Interviewer: How does the starting nanobody sit on its target, a type II toxin-antitoxin RelE/ParE family toxin from Gammaproteobacteria?

Target: MKTVVETENFEKKSNKIWTESEKEDFITWIAVRYKDGDVISGAQGVRKVRWRQGHSGKSGGVRVIYFNYLDDGEVWLLDIYPKNQQDNIKPTDAKKLKGDAK

Starting nanobody: QVQLVESGGGLVQAGGSLRLSCAASRSDVTMKIVGWYRQAPGKQRELVADIIGGRYILYADSVKGRFTIARDNAKNTAYLQMNSLKPEDTAVYYCNALVVSYPRAVLWGQGTQVTVSS

Designer: All structures and binding effects here are computed, not measured. Numbering is sequential along each chain. The nanobody covers a target helix bearing Thr28, Trp29, Val32 and Arg33. Its Asp50 hydrogen-bonds to Trp29 and forms a salt bridge with Arg33, while its CDR2 reaches the target's strand residue Trp51 and neighbouring Arg52.

Interviewer: Take the nanobody mutation isoleucine 33 to leucine, in CDR1. The isoleucine rests against the target's Thr28, Trp29 and Val32.

Designer: The model finds this candidate more likely to bind, so it becomes the parent sequence. Leu33 keeps Trp29 and Val32 but trades Thr28 for Arg33. Branching farther from the backbone may suit this helix face.

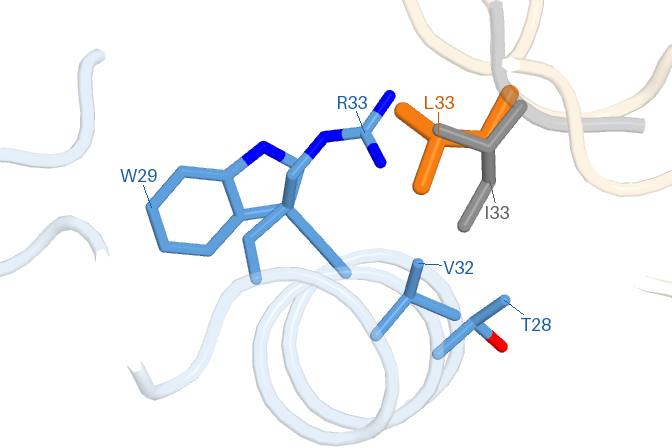
Isoleucine 33 to leucine near Thr28, Trp29, Val32 and Arg33, with the old side chain gray, the new orange and target residues blue. Only one of the repeated predictions is pictured each time, with dashes for its possible hydrogen bonds; some don't hold up in repeat predictions, and the text doesn't count them.

Interviewer: What about isoleucine 52 to leucine and tyrosine 56 to leucine, in CDR2? The isoleucine meets the target's Asp25, Thr28 and Trp51, the tyrosine Trp51 and Arg52.

Designer: Binding becomes more likely by the model, and both carry forward. Leu52 keeps only Asp25 and Leu56 has no steady partner, but the nanobody's Ile57 gains Trp29 and Trp51, and its Arg55 hydrogen-bonds to Arg52's backbone. The loop may settle better overall.

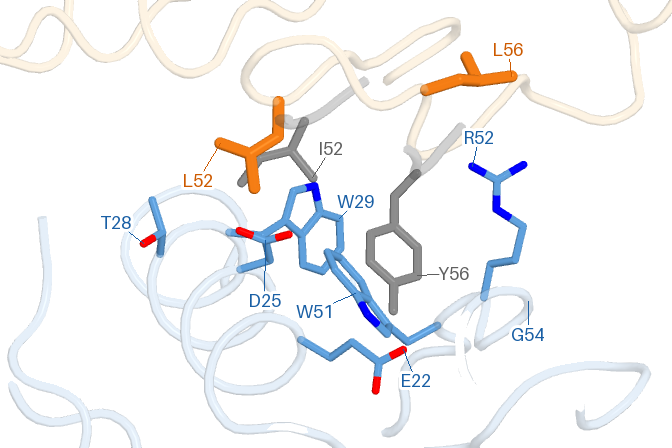
Isoleucine 52 and tyrosine 56 to leucine, near the target's Asp25, Trp51 and Arg52.

Interviewer: And glycine 53 to leucine, leucine 58 to asparagine and alanine 105 to glutamate? Only Leu58 touches the target, grazing Trp29.

Designer: This candidate is more likely to bind, by the model, and becomes the parent sequence. Asn58 hydrogen-bonds to the target's Arg52, Leu53 brushes Asp25, and Glu105 stays free. The hydrogen bond may help, though its effect isn't isolated and the recent Arg55 and Ile57 contacts disappear.

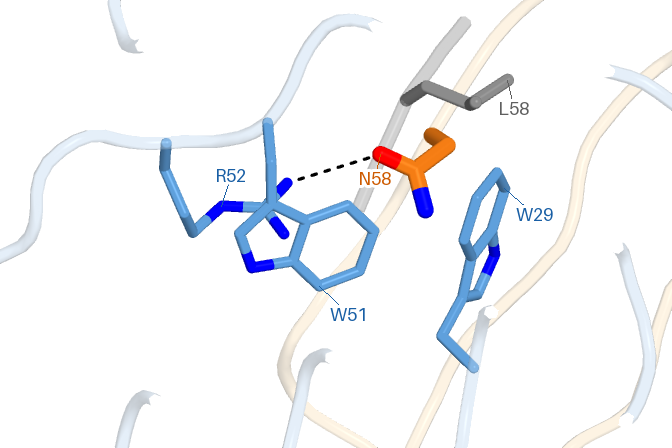
Leucine 58 to asparagine, near the target's Trp29, Trp51 and Arg52.

Interviewer: Consider aspartate 50 to glutamate and asparagine 96 to aspartate. Both engage the target's Arg33, and Asp50 also Trp29.

Designer: The model rates binding far less likely, so the parent sequence stays. Both new acids form salt bridges with Arg33, but the nanobody's Tyr37 and Leu47 lose packing against the target's Asp36. Extra length or charge may displace the framework.

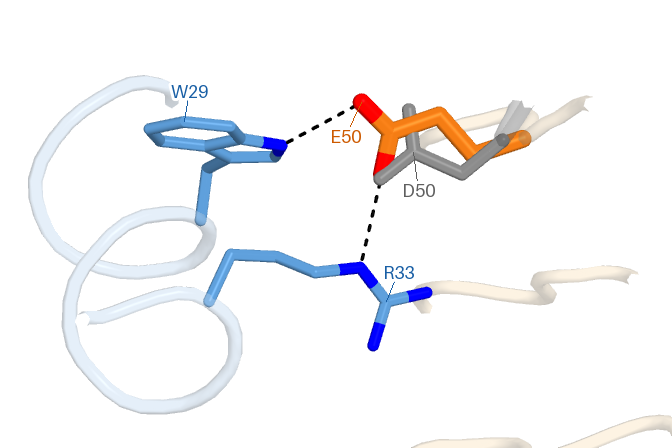
Aspartate 50 to glutamate, near the target's Trp29 and Arg33.

Interviewer: Now arginine 55 to histidine, asparagine 58 to serine, asparagine 96 to glutamine and valine 106 to methionine. These contact the target's Asp25, Arg52, Arg33 and Val32, respectively.

Designer: Predicted binding is far less likely, and they are dropped. No reliable pose emerges. Disturbing a salt bridge, hydrogen bonds and packing together may be too much.

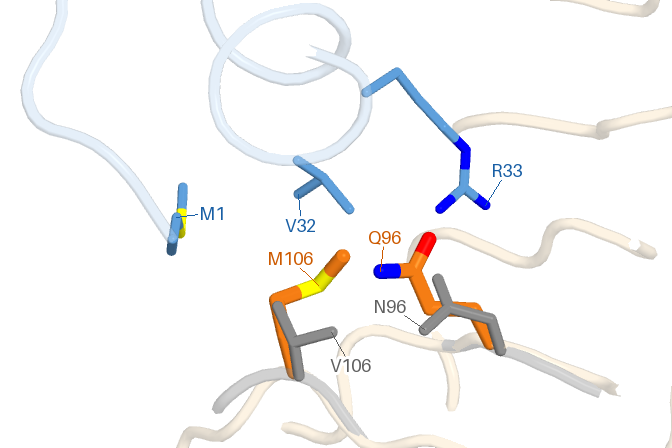
Valine 106 to methionine and asparagine 96 to glutamine, overlaid on the earlier pose near the target's Met1, Val32 and Arg33.

Interviewer: What of leucine 33 to tyrosine, leucine 52 to glutamate and arginine 55 to tyrosine? Leu33 lies on the target's Trp29, Val32 and Arg33, and the others meet Asp25.

Designer: By the model, this candidate is much less likely to bind and is discarded. Its placement is uncertain. Losing a positive charge and adding a negative one beside Asp25 could be repulsive.

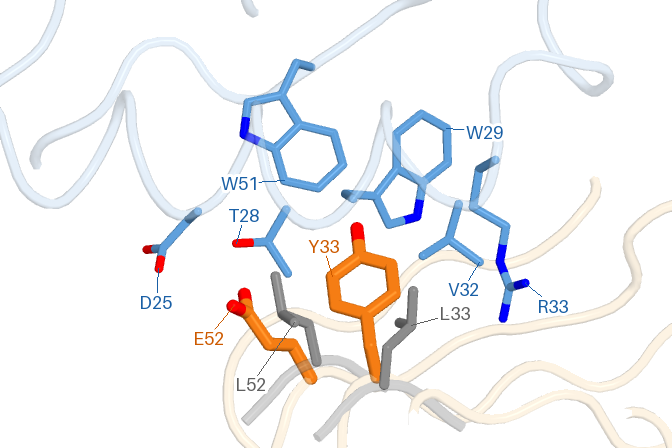
Leucine 33 to tyrosine and leucine 52 to glutamate, overlaid on the earlier pose near the target's Asp25, Trp29 and Arg33.

Interviewer: And leucine 33 to tyrosine alone, from that same spot on the helix?

Designer: It too is far less likely to bind in the model, and isn't kept. This mutation suffices to lose a dependable pose, probably because a large ring with a polar tip fits poorly there.

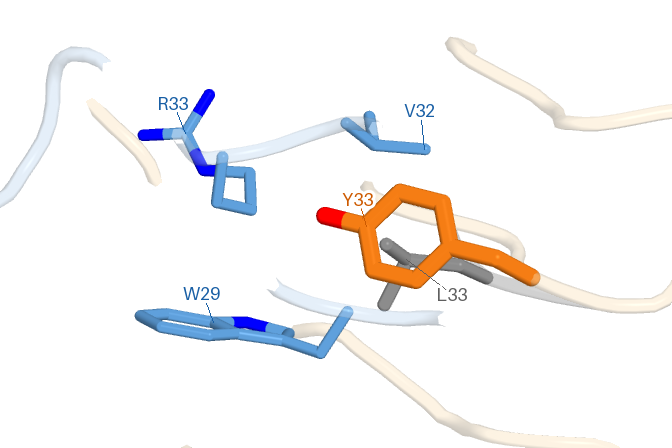
Leucine 33 to tyrosine, near the target's Trp29, Val32 and Arg33.

Interviewer: Take leucine 52 to tyrosine, leucine 56 to proline, leucine 98 to arginine and arginine 104 to alanine. The first pair touch the target's Asp25, the second Met1. Leu56 also meets Arg52, and Leu98 Val32.

Designer: The predicted chance of binding falls steeply, leaving the parent sequence in place. No pose is trustworthy. Proline could distort CDR2, or arginine could put charge against a hydrophobic patch.

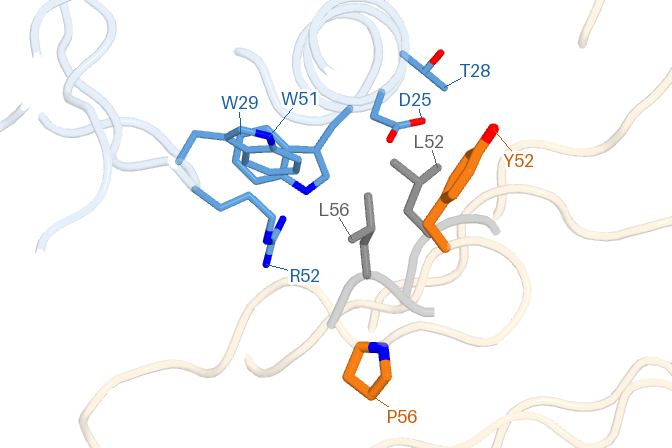
Leucine 52 to tyrosine and leucine 56 to proline, overlaid on the earlier pose near the target's Asp25, Trp51 and Arg52.

Interviewer: How about leucine 33 to threonine, leucine 52 to histidine, leucine 53 to asparagine and asparagine 58 to phenylalanine? Leu33 covers the target helix, the other leucines reach Asp25, and Asn58 bonds to Arg52.

Designer: The model judges binding much less likely, so none is kept. His52 and Asn53 hydrogen-bond to Asp25, but Thr33 only skims the helix and Phe58 finds no steady partner. The new bonds apparently cannot repay those losses.

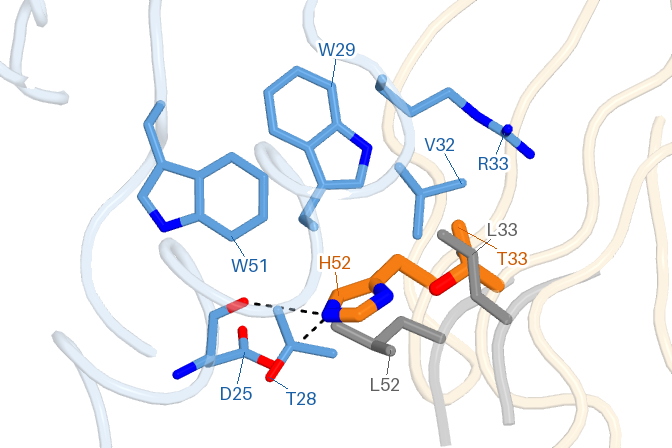
Leucine 52 to histidine and leucine 33 to threonine, near the target's Asp25, Trp29, Arg33 and Trp51.

Interviewer: Next, leucine 56 to tyrosine and arginine 104 to lysine. The leucine touches the target's Asp25 and Arg52, the arginine Met1.

Designer: This pair is less likely to bind, by the model, and is set aside. Tyr56 hydrogen-bonds to Asp25 and exchanges Arg52 for Trp51, while Lys104 keeps Met1. The contacts don't clearly explain the decline.

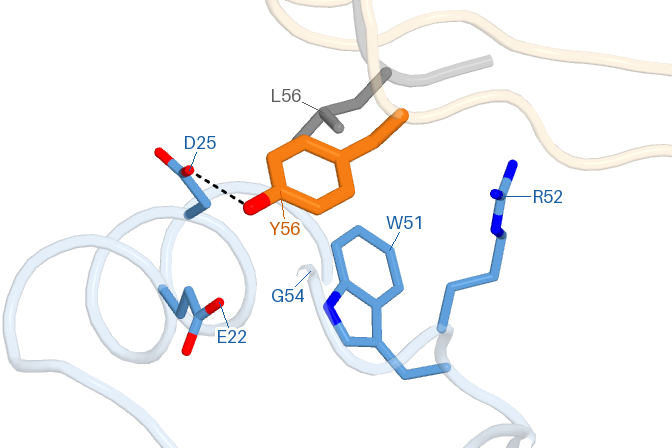
Leucine 56 to tyrosine, near the target's Asp25, Trp51 and Arg52.

Interviewer: And valine 29 to serine, glycine 54 to serine, tyrosine 102 to glycine and arginine 104 to lysine? Only Arg104 has a steady target partner, Met1.

Designer: Modelled binding is more likely, making this the parent sequence. Ser54 hydrogen-bonds to the target's Asp25 as Arg55's salt bridge disappears. Leu52 and Leu56 gain Trp51, Lys104 keeps Met1, and Ser29 and Gly102 stay clear. A better-seated CDR2 may be responsible.

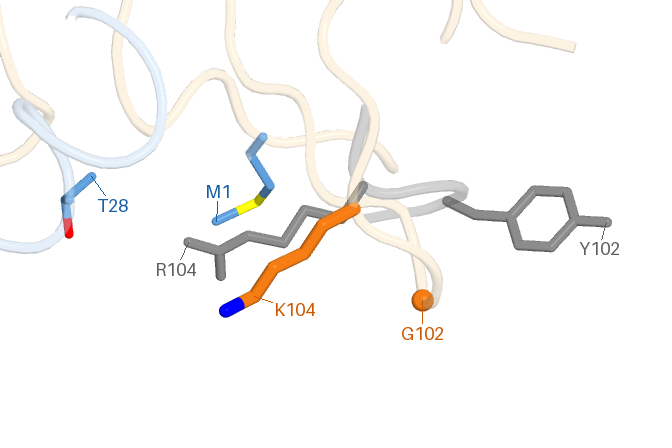
Arginine 104 to lysine and tyrosine 102 to glycine, with the target's Met1 and Thr28.

Interviewer: Consider leucine 33 to phenylalanine, leucine 52 to glycine, leucine 56 to phenylalanine and valine 106 to aspartate. Leu33 and Leu52 lie against the target helix, Leu52 and Leu56 against Trp51, and Val106 against Met1 and Val32.

Designer: The candidate is far less likely to bind, the model says, and is dropped. It has no convincing pose. Glycine removes a packing side chain and aspartate brings charge to a hydrophobic patch, and either could contribute.

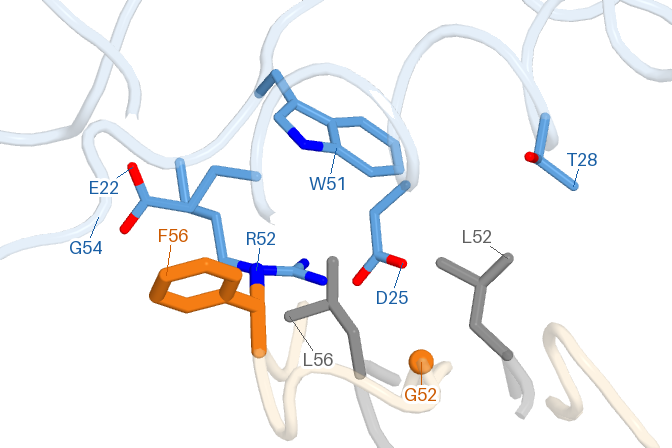
Leucine 56 to phenylalanine and leucine 52 to glycine, near the target's Asp25, Thr28, Trp51 and Arg52.

Interviewer: What about serine 101 to arginine and proline 103 to arginine, in CDR3? Neither steadily touches the target.

Designer: The predicted likelihood of binding is about the same, so the parent sequence stands. The arginines find no partners either, which probably explains it.

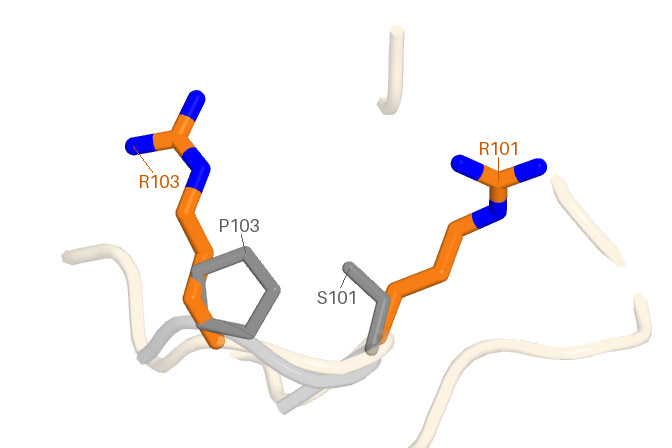
Serine 101 and proline 103 to arginine, with no target residue close enough to draw.

Interviewer: Now glycine 35 to aspartate, leucine 56 to methionine and lysine 104 to glutamine. Gly35 grazes the target's Arg33, Leu56 meets Trp51 and Arg52, and Lys104 meets Met1.

Designer: Binding is much less likely by the model, and these are discarded. The pose becomes unreliable. There may be no room for aspartate at 35, though that isn't tested alone.

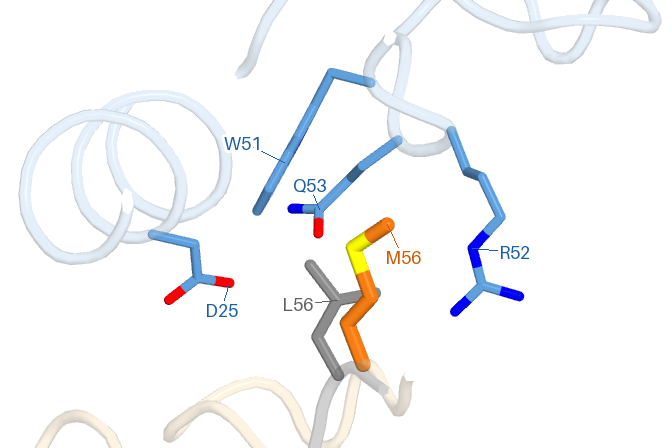
Leucine 56 to methionine, near the target's Asp25, Trp51 and Arg52.

Interviewer: And leucine 98 to alanine with lysine 104 to leucine? Both touch the target's Met1, and Leu98 also Val32.

Designer: The model makes this one less likely to bind, so it isn't kept. Leu104 retains Met1, but Ala98 loses it and scarcely reaches Val32. Alanine is probably too short to cover that patch.

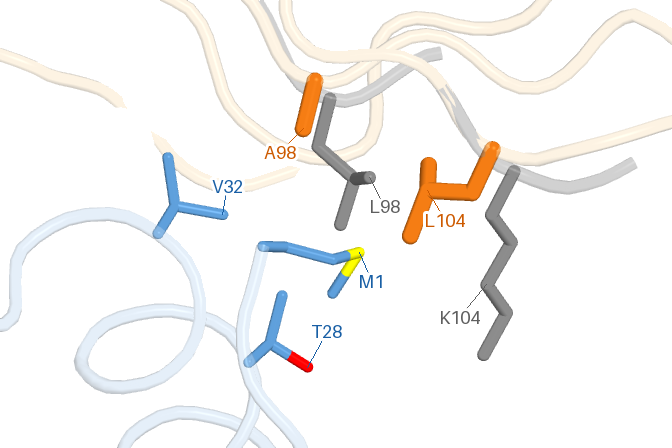
Leucine 98 to alanine and lysine 104 to leucine, near the target's Met1, Thr28 and Val32.

Interviewer: What of proline 103 to arginine alone, where the proline has no steady contact?

Designer: It is about as likely to bind, by the model, and isn't adopted. Arg103 also stays off the target, suggesting a tolerant position.

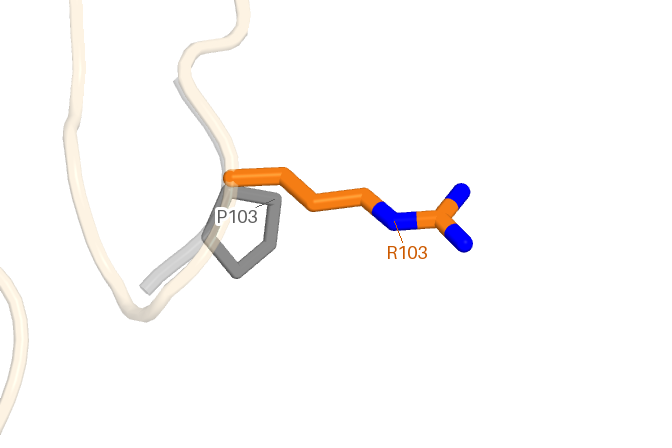
Proline 103 to arginine, with no target residue close enough to draw.

Interviewer: Take lysine 32 to leucine, serine 101 to arginine and proline 103 to arginine. None currently holds a target contact.

Designer: The model sees little change in the chance of binding, and the parent sequence stays. The arginines remain free, and Leu32 brushes the target's Thr28, probably too lightly to matter.

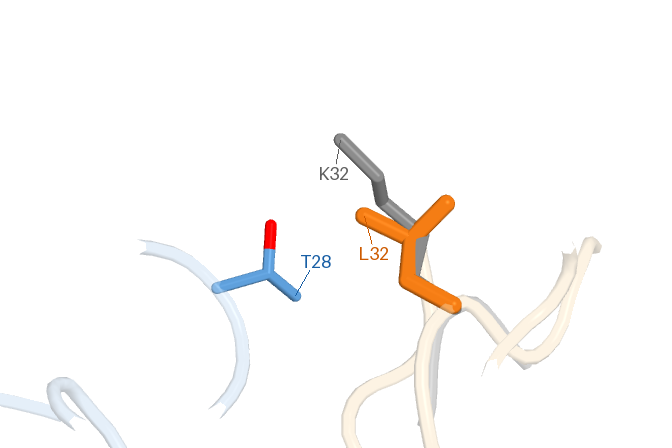
Lysine 32 to leucine, near the target's Thr28.

Interviewer: How about leucine 33 to phenylalanine and leucine 56 to asparagine? Leu33 meets the target's Trp29, Val32 and Arg33, and Leu56 meets Trp51 and Arg52.

Designer: Predicted binding is far less likely, so both are dropped. Phe33 adds Thr28, and Asn56 keeps Trp51 and hydrogen-bonds to Arg52's backbone. However, the nanobody's Leu52, Ile57 and Asn58 lose contacts, so the ring's bulk or the polar asparagine may unseat CDR2.

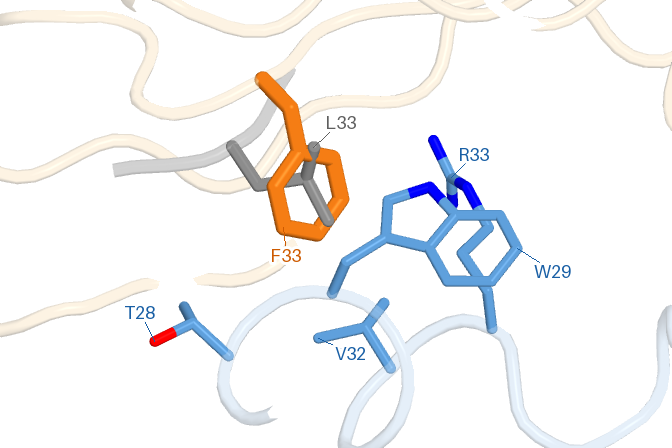
Leucine 33 to phenylalanine, near the target's Thr28, Trp29, Val32 and Arg33.

Interviewer: And leucine 53 to tyrosine, leucine 56 to phenylalanine, isoleucine 57 to threonine and glutamate 105 to arginine? Leu56 lies on the target's Trp51 and Arg52, Ile57's backbone bonds to Arg52, and the others are free.

Designer: Binding is about equally likely in the model, so the parent sequence remains. Phe56 and Thr57 preserve those contacts, while Tyr53 and Arg105 make none. A backbone bond can survive a side-chain swap, and 56 apparently accepts a hydrophobic ring.

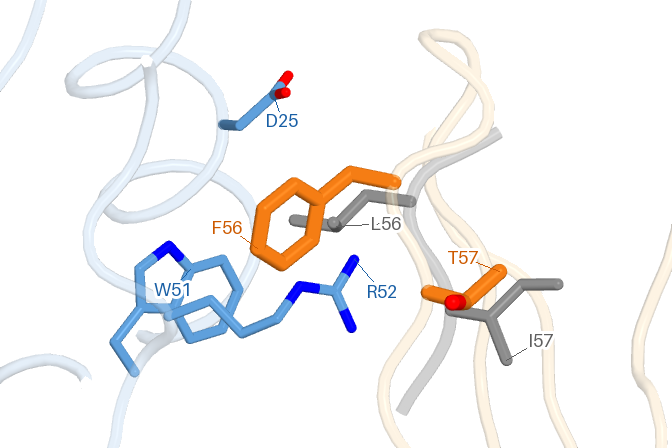
Leucine 56 to phenylalanine and isoleucine 57 to threonine, near the target's Asp25, Trp51 and Arg52.

Interviewer: Which design comes out best?

Designer: The parent sequence carrying Ser29, Leu33, Leu52, Leu53, Ser54, Leu56, Asn58, Gly102, Lys104 and Glu105. By the model, it is far more likely to bind than the start, with a confidently predicted interface.

Best design: QVQLVESGGGLVQAGGSLRLSCAASRSDSTMKLVGWYRQAPGKQRELVADILLSRLINYADSVKGRFTIARDNAKNTAYLQMNSLKPEDTAVYYCNALVVSGPKEVLWGQGTQVTVSS

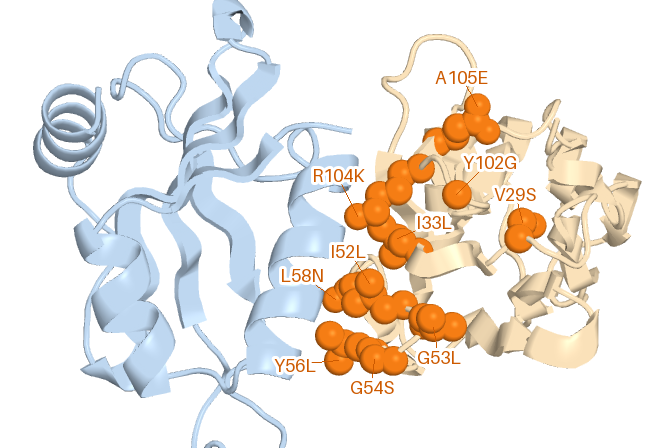
The final complex, with the target pale blue, the nanobody pale orange and side chains differing from the start as orange spheres.

Interviewer: What does this target want from a binder?

Designer: The predictions favor leucine at nanobody position 33, against the target's Trp29, Val32 and Arg33. They favor hydrophobic side chains at 52 and 56 against Trp51, and at 98 and 106 over Met1 and Val32. Polar partners complete the interface: the nanobody's Asp50 and Asn96 for Arg33, Tyr37 for Asp36, Ser54 for Asp25, Asp61 for Arg50, and the backbone at 57 for Arg52. Nanobody positions 101 and 103 seem tolerant.

The predictions argue against tyrosine at 33. Less certainly, since these mutations came in groups, they discourage phenylalanine or threonine there, shrinking 52 or 98, charging the hydrophobic contacts at 52, 98 or 106, and crowding the target's Arg33 with longer or additional acids.